# Nanobody design review: a DUF424 family protein

The target was a DUF424 family protein from Candidatus Thermoplasmatota: MNQEGGDTVSQAKKICIKMYVVGNEIMVAACDAELVGKTLKDGDINFKVSKDFYYDIQGDMKMLEEHLQKATIANLVGERCVKCGVEMGLIMEENILIIDGVPHAQFALMI

The starting binder was a nanobody (VHH): QVQLQESGGGLVQPGGSLTLSCAASGYTFSIFAMGWFRQAPGKENEGVAAIITFDGRTTYADSVKGRFTISRDNAKDTVYLRMNSLKPEDTAIYYCASKTWESIPRGKYDYWGQGTQVTVSS

Structure prediction before any mutation:
């Protein structure tokens, strides 16, 4: 039997985030934590979920929301990250790409 | 890895029009933006126009606003530069370039085409 307490803390830290300030842009790269460092393969697509690009901190879904509220551009990988973007109205579902069963989506706001 | 191929350059009279094309291939999912740059003999390389690939937002150099239009065919990973009202000072080698998501913090376009000559002359 697993002795883990409820998964609240484990679930709370299920994403990786990296924020970049570049001129007037705030870019957020985020991925579901279990994806960092993996390569997603789908036909000719060979998408690496690079730790250097997506990982500065590991956090919960509330932290992701707070980062996305500030973001002017974002790159999201994974069911949790993309769902967050959809629920915030930042990602349109028709613009989600599935790579190796994993959703990937992007947004940019007017600046 | 991204590869870029320009086409459509040539000789045109002042006041004429020309459309350049740039086809991207390879790992095009990494592309955040594509743009056109130009370099005339004895001058610095200058940005002409750029487009963000997934939402179509565009920017233009002041010297070409109202005369040039950048556009993208999302289905073909191809950008176009429609150049109208061409002037002799538009004579240059035109380069297509792409900026990937990973290159945004570096502030540079990482992948470049070989260039296509545009000459505006009587």
């Amino acid at each position: 039997m697993n002795q883990e307490g409820g998964d609240t803390v484990s679930q709370a830290k299920k994403i990786c985030i990296k924020m970049y300030v570049v001129g007037n842009e705030i870019m957020v790269a985020a991925c579901d934590a279990e994806l960092v460092g993996k390569t997603l393969k789908d036909g000719d697509i060979n998408f690496k979920v690079s730790k250097d690009f997506y990982y500065d901190i590991q956090g919960d879904m509330k932290m992701l929301e707070e980062h996305l509220q500030k973001a002017t551009i974002a790159n999201l990988v994974g069911e949790r990250c993309v769902k967050c973007g959809v629920e915030m109205g930042l990602i349109m579902e028709e613009n989600i790409l599935i790579i190796d069963g994993v959703p990937h989506a992007q947004f940019a706001l007017m600046i | 890895q991204v590869q870029l191929q320009e086409s459509g350059g040539g000789l045109v009279q002042p006041g004429g029009s020309l459309t350049l094309s740039c086809a991207a291939s390879g790992y095009t999912f990494s592309i955040f933006a594509m743009g056109w740059f130009r370099q005339a003999p004895g001058k610095e390389n200058e940005g002409v126009a750029a487009i963000i690939t997934f939402d179509g937002r565009t920017t233009y150099a002041d010297s070409v606003k109202g005369r040039f239009t950048i556009s993208r065919d999302n289905a073909k990973d191809t950008v176009y530069l429609r150049m109208n009202s061409l002037k002799p000072e538009d004579t240059a080698i035109y380069y297509c370039a792409s900026k990937t998501w990973e290159s945004i913090p570096r502030g540079k376009y990482d992948y470049w085409g070989q260039g296509t000559q545009v000459t505006v002359s009587s």

The modelled site lay mostly on the target's β-strands. In the binder's CDR1 loop, Tyr27 rested on target Asn46 and Phe47, Phe29 on target Leu97, and Phe32 on target Ile73. In CDR2, Phe54 covered target Gln106, Phe107 and Ala108. In CDR3, Trp101 sat among target Met27, Phe53, Ala74, Asn75 and Gln106, while Glu102 met target Phe53, Ile104 met target Val22 and Met27, and Pro105 met target Tyr20.

All structures and effects on binding described here were computed, not measured in an experiment. Numbering is sequential along each chain rather than by antibody convention. Each candidate was made from, and compared with, the best binder so far, called the working design.

## CDR2 and CDR3 around target Glu25 and Met27

Phe32Trp + Asp55Leu was expected to be a weaker binder than the starting design. Binder Phe32 had leaned on target Ile73, and binder Asp55 had only grazed target Ala108. The candidate could not be placed reliably on the target, so it was unclear whether the larger ring or the nonpolar leucine was responsible.

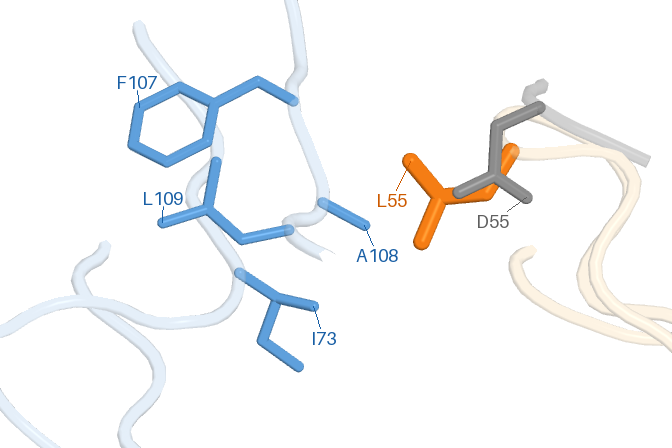
Asp55Leu, laid onto the earlier pose near target Ile73, Phe107, Ala108 and Leu109, with the old side chain gray, the new one orange and target residues blue. In every panel, a dashed line is a polar contact in that particular model; the text goes by what most predictions agree on, which may be fewer bonds.

Arg57Phe + Ile104Met was also predicted to bind more weakly. Binder Arg57 had brushed target Glu25 and the Ala108 to Met110 stretch, while binder Ile104 had lain against target Val22 and Met27. No dependable pose emerged. Losing a positive charge or trading a branched side chain for a flexible one may have contributed.

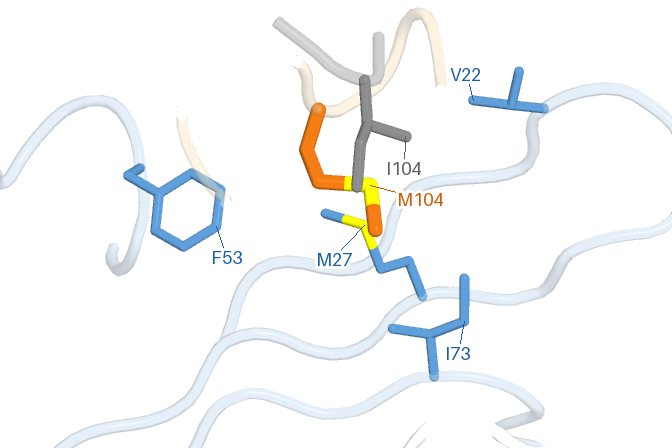
Ile104Met beside target Val22, Met27, Phe53 and Ile73.

Asp55Lys + Ile104Val was expected to be a stronger binder and became the working design. Where the aspartate had made little contact, binder Lys55 formed a salt bridge with target Glu25, lay against target Ala108 and hydrogen-bonded to the backbone of target Leu109. The smaller valine still reached target Val22 and Met27, although binder Phe54 lost its contact with target Gln106. Reversing the charge near a glutamate was the likelier source of the gain, but neither substitution was tested alone.

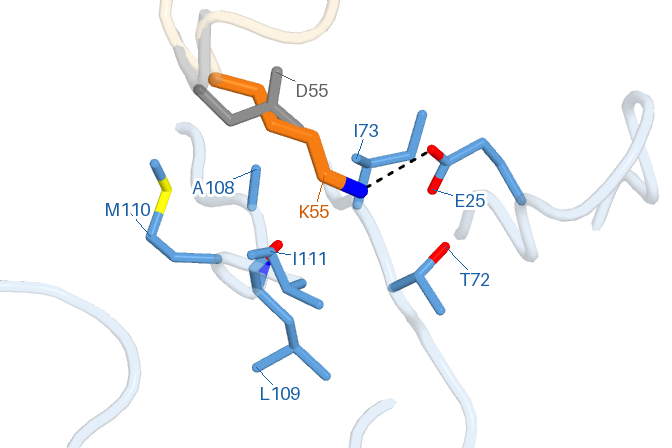
Asp55Lys near target Glu25, Ala108 and Leu109, with the old binder laid onto the new pose.

With Trp101Phe + Val104Ile, the prediction was for a far weaker binder. Binder Trp101 had combined broad packing with a hydrogen bond to target Gln106, and the candidate had no trustworthy pose. Since isoleucine merely restored the starting residue, suspicion fell on the phenylalanine, which is smaller than tryptophan and lacks its ring NH.

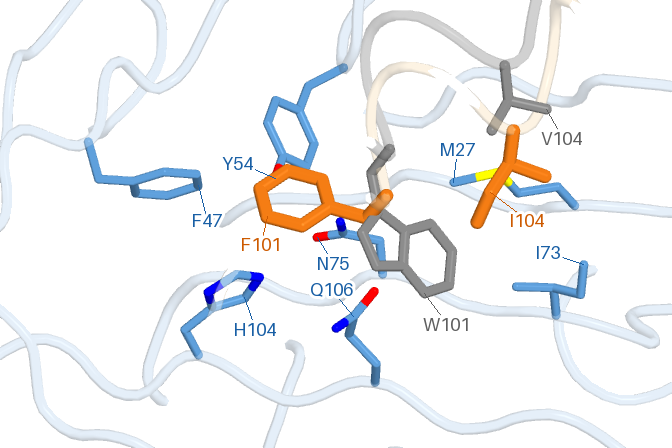
Trp101Phe + Val104Ile with target Met27, Ile73, Asn75 and Gln106.

Arg57Lys + Val104Asp was likewise expected to be much weaker. In the working design, binder Arg57 had a salt bridge to target Glu25, and binder Val104 touched target Val22 and Met27. The new contacts could not be established, but putting a carboxylate against that hydrophobic patch was plausibly costlier than exchanging one positive residue for another.

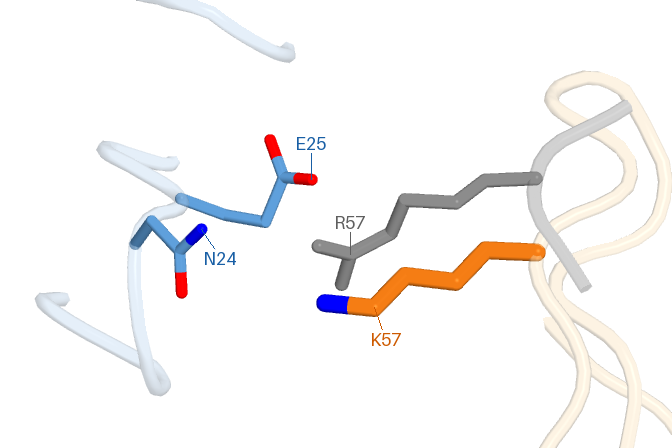
Arg57Lys beside target Asn24 and Glu25.

Ile31Asn + Lys55Arg gave a weaker predicted binder. Binder Ile31 had no consistent partner, whereas binder Lys55 had engaged target Glu25, Ala108 and Leu109. Arginine preserved the charge, and without a reliable pose the contacts did not explain the loss.

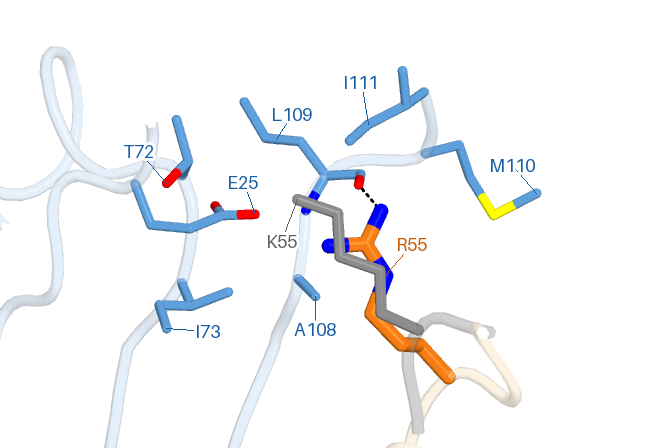
Lys55Arg near target Glu25, Thr72, Ala108 and Leu109.

## CDR1 at target Ile45, Phe47 and Leu97

Tyr27Gln + Phe32Trp + Ile52Trp was expected to be a far weaker binder. Binder Tyr27 had nestled among target Ile45, Phe47, Leu97 and Ile99, binder Phe32 had met target Ile73, and binder Ile52 had just reached target Glu25. The candidate's placement was uncertain. Either the loss of the tyrosine ring or crowding from the tryptophans could have upset the fit.

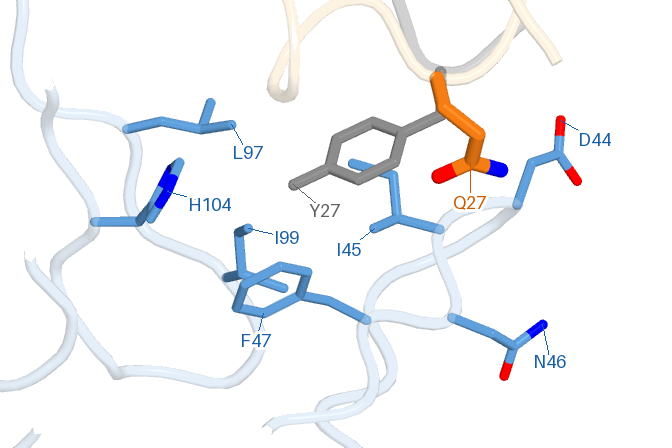
Tyr27Gln among target Ile45, Phe47, Leu97 and Ile99.

A much weaker binder was also predicted for Tyr27Arg + Phe29Asp. Alongside the tyrosine, binder Phe29 had contacted target Leu97, His104 and Gln106, with its backbone hydrogen-bonded to the last. No convincing pose was found, probably because replacing both rings with charged groups left this largely hydrophobic surface without a suitable partner.

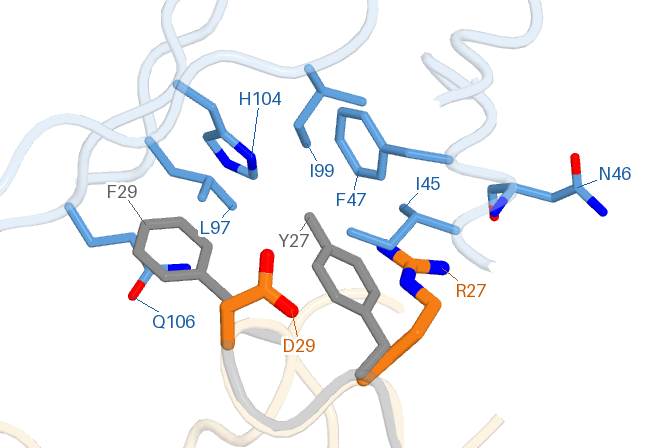
Tyr27Arg + Phe29Asp, laid onto the earlier pose near target Phe47, Leu97, His104 and Gln106.

Gly26Leu + Tyr27Glu + Lys55Arg was expected to bind more strongly, and all three substitutions were carried forward. Binder Leu26 lightly touched target Asp44, where glycine had made no steady contact. Binder Glu27 kept only target Ile45 among the tyrosine's partners but added a hydrogen bond to the backbone of target Asn46. Binder Phe29 gave up packing against target Gln106 and gained target Ile45, Phe47 and Ile99, apparently taking over the tyrosine's role.

In CDR2, binder Arg55 retained the links to target Glu25 and Leu109. It no longer rested on target Ala108, but lay along the glutamate and hydrogen-bonded to the backbone of target Thr72, as arginine's several donors allow. The gain could not be assigned to one substitution.

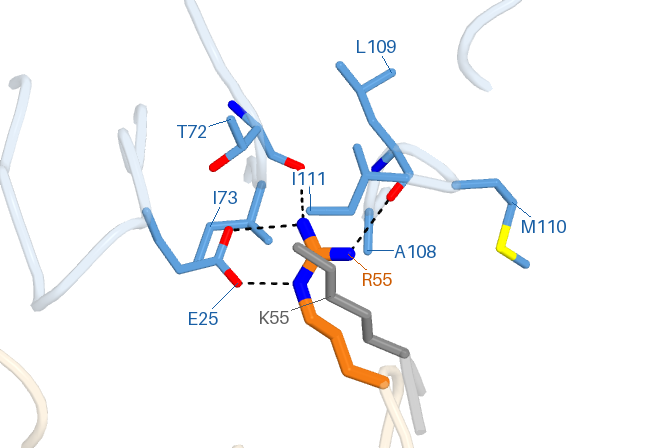
Lys55Arg with target Glu25, Thr72, Leu109 and Met110.

## The edges at target Tyr20 and Glu25

Arg57Val + Pro105Thr was expected to be far weaker than the new working design. Binder Arg57 had by then only skimmed target Glu25, and binder Pro105 had rested on target Tyr20. The candidate could not be positioned with confidence. Threonine's hydroxyl may have suited the aromatic contact poorly, though the valine could also have been responsible.

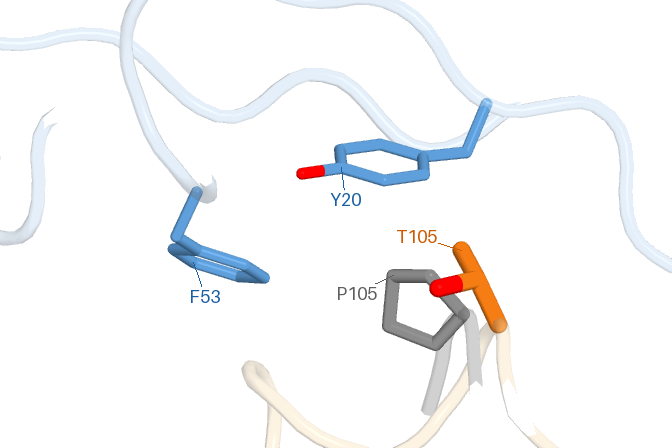
Pro105Thr beside target Tyr20 and Phe53.

Arg57Ser + Pro105Val produced a stronger predicted binder and became the working design. Binder Ser57 made no lasting contact, and binder Val105 kept the packing against target Tyr20. Binder Leu26 settled onto target Asp44, and binder Glu102 gained a hydrogen bond to target Ser50. Meanwhile, binder Val104 left target Val22 and Met27, and binder Arg55 lost its packing with target Glu25 but kept the salt bridge. Valine resembles threonine in shape, suggesting a preference for a nonpolar residue at 105, although the two candidates also differed at 57.

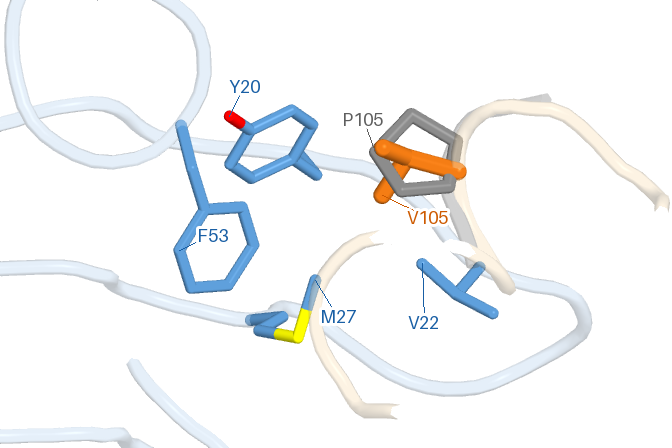
Pro105Val with target Tyr20, Val22, Met27 and Phe53.

## The aromatic contacts of CDR1 and CDR2

Phe29Tyr + Lys99Ile + Val105Pro was expected to be a much weaker binder. Binder Tyr29 kept target Ile45, Phe47 and Leu97 and gained a hydrogen bond to the backbone of target Asn46, but lost target Ile99 and His104. Binder Leu26 and Glu27 lost their packing too. Binder Pro105 and Val104 both picked up target Met27, while binder position 99 had no steady contact before or after.

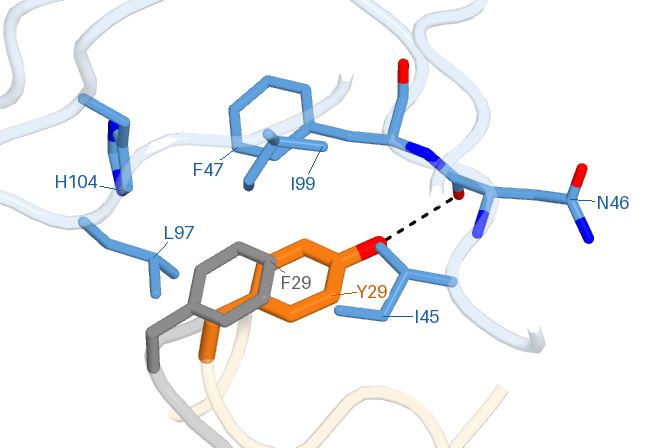
Phe29Tyr among target Ile45, Asn46, Phe47, Leu97, Ile99 and His104.

Phe29Tyr + Val105Pro was again predicted to be far weaker, so the loss did not require Lys99Ile. Binder Tyr29 kept target Ile99 this time, but lost target His104 and the backbone hydrogen bond to target Gln106. Binder Glu27 and Glu102 lost their respective contacts with target Ile45 and Ser50, while CDR3 again added packing against target Met27. The extra hydroxyl may have disturbed CDR1, but the proline's share was unresolved.

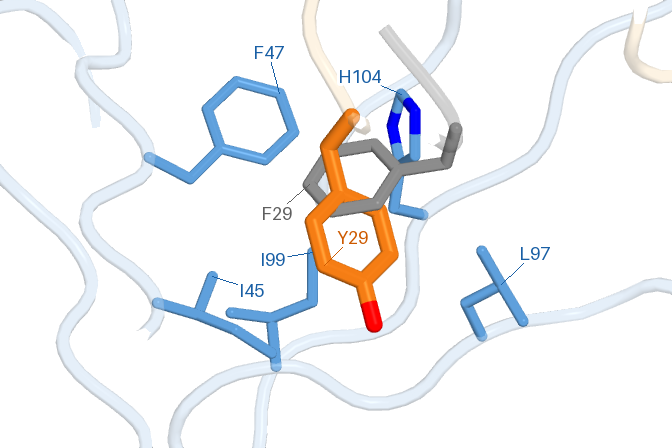
Phe29Tyr beside target Ile45, Phe47, Leu97, Ile99 and His104.

For Ser30Gly + Phe54Leu, the expectation was a far weaker binder. Glycine lost the serine's glancing contact with target Gln106. Binder Phe54 had spanned target Ile73 and Ala108, whereas leucine lay on target Gln106, Phe107 and Ala108. New packing appeared at target Met27 and Glu25, but the hydrogen bond to target Ser50 disappeared. A more flexible CDR1 or the missing ring against target Ile73 could have accounted for the drop.

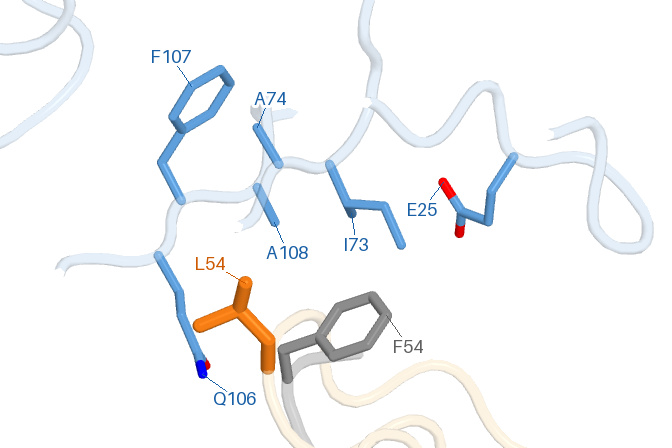
Phe54Leu near target Ile73, Gln106, Phe107 and Ala108.

Phe29Tyr + Arg55Lys was expected to bind much more weakly. Binder Lys55 preserved the arginine's links to target Glu25, Leu109 and Met110 and added nearby packing. Binder Tyr29, however, lost target Ile99 and His104, and binder Leu26 and Glu27 lost their hold on target Asp44 through Asn46. Every candidate with Tyr29 had lost the target His104 contact, which implicated the tyrosine without isolating it.

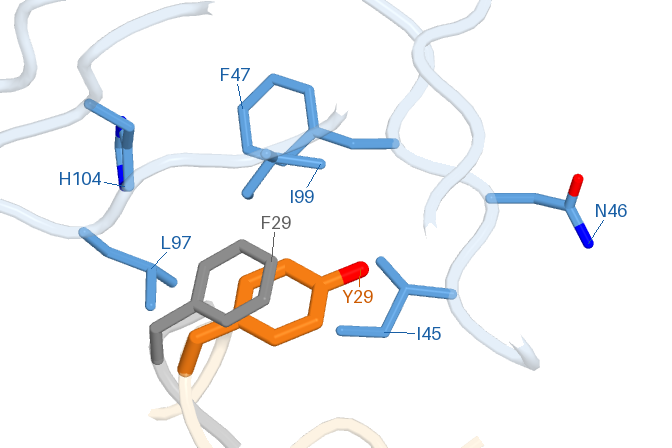
Phe29Tyr with target Ile45, Phe47, Leu97, Ile99 and His104.

Phe29Leu + Phe32Asp + Phe54Leu was predicted to be a far weaker binder. It removed the ring at the target's Phe47 and Leu97 patch, along with two rings that had met target Ile73. No reliable pose remained, plausibly because leucines covered less surface and aspartate brought charge to a nonpolar contact.

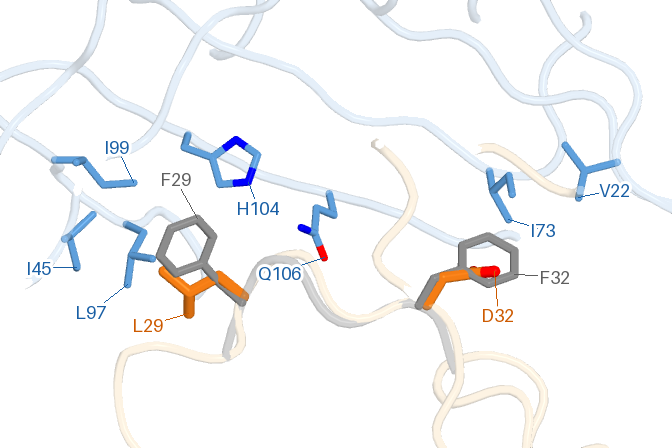
Phe29Leu + Phe32Asp, laid onto the earlier pose near target Ile45, Ile73, Leu97 and His104.

## The whole interface

The best design carried Gly26Leu + Tyr27Glu + Asp55Arg + Arg57Ser + Ile104Val + Pro105Val. It was expected to be a far stronger binder than the start, and its interface was modelled with moderate confidence.

Its sequence was: QVQLQESGGGLVQPGGSLTLSCAASLETFSIFAMGWFRQAPGKENEGVAAIITFRGSTTYADSVKGRFTISRDNAKDTVYLRMNSLKPEDTAIYYCASKTWESVVRGKYDYWGQGTQVTVSS

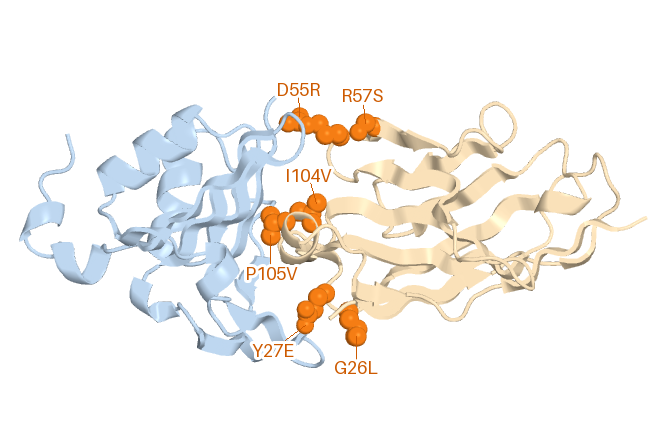
The final complex, with the target pale blue, the binder pale orange and side chains that differ from the start as orange spheres.

The predictions favored an aromatic core on the binder: Phe29 against target Ile45, Phe47, Leu97, Ile99 and His104, Phe32 and Phe54 around target Ile73, and Trp101 packed broadly and hydrogen-bonded to target Gln106. Around that core they favored a long, positive side chain at binder position 55 for target Glu25 and the Leu109 backbone, a small nonpolar one at 105 for target Tyr20, and binder Glu102 near target Ser50. Binder position 27 accepted glutamate when Phe29 covered the hydrophobic patch, and position 57 accepted serine.

Although the evidence came from combined substitutions, the predictions argued against shrinking the core aromatics, enlarging Phe32, adding a hydroxyl at binder position 29 or 105, or placing aspartate at binder position 29, 32 or 104.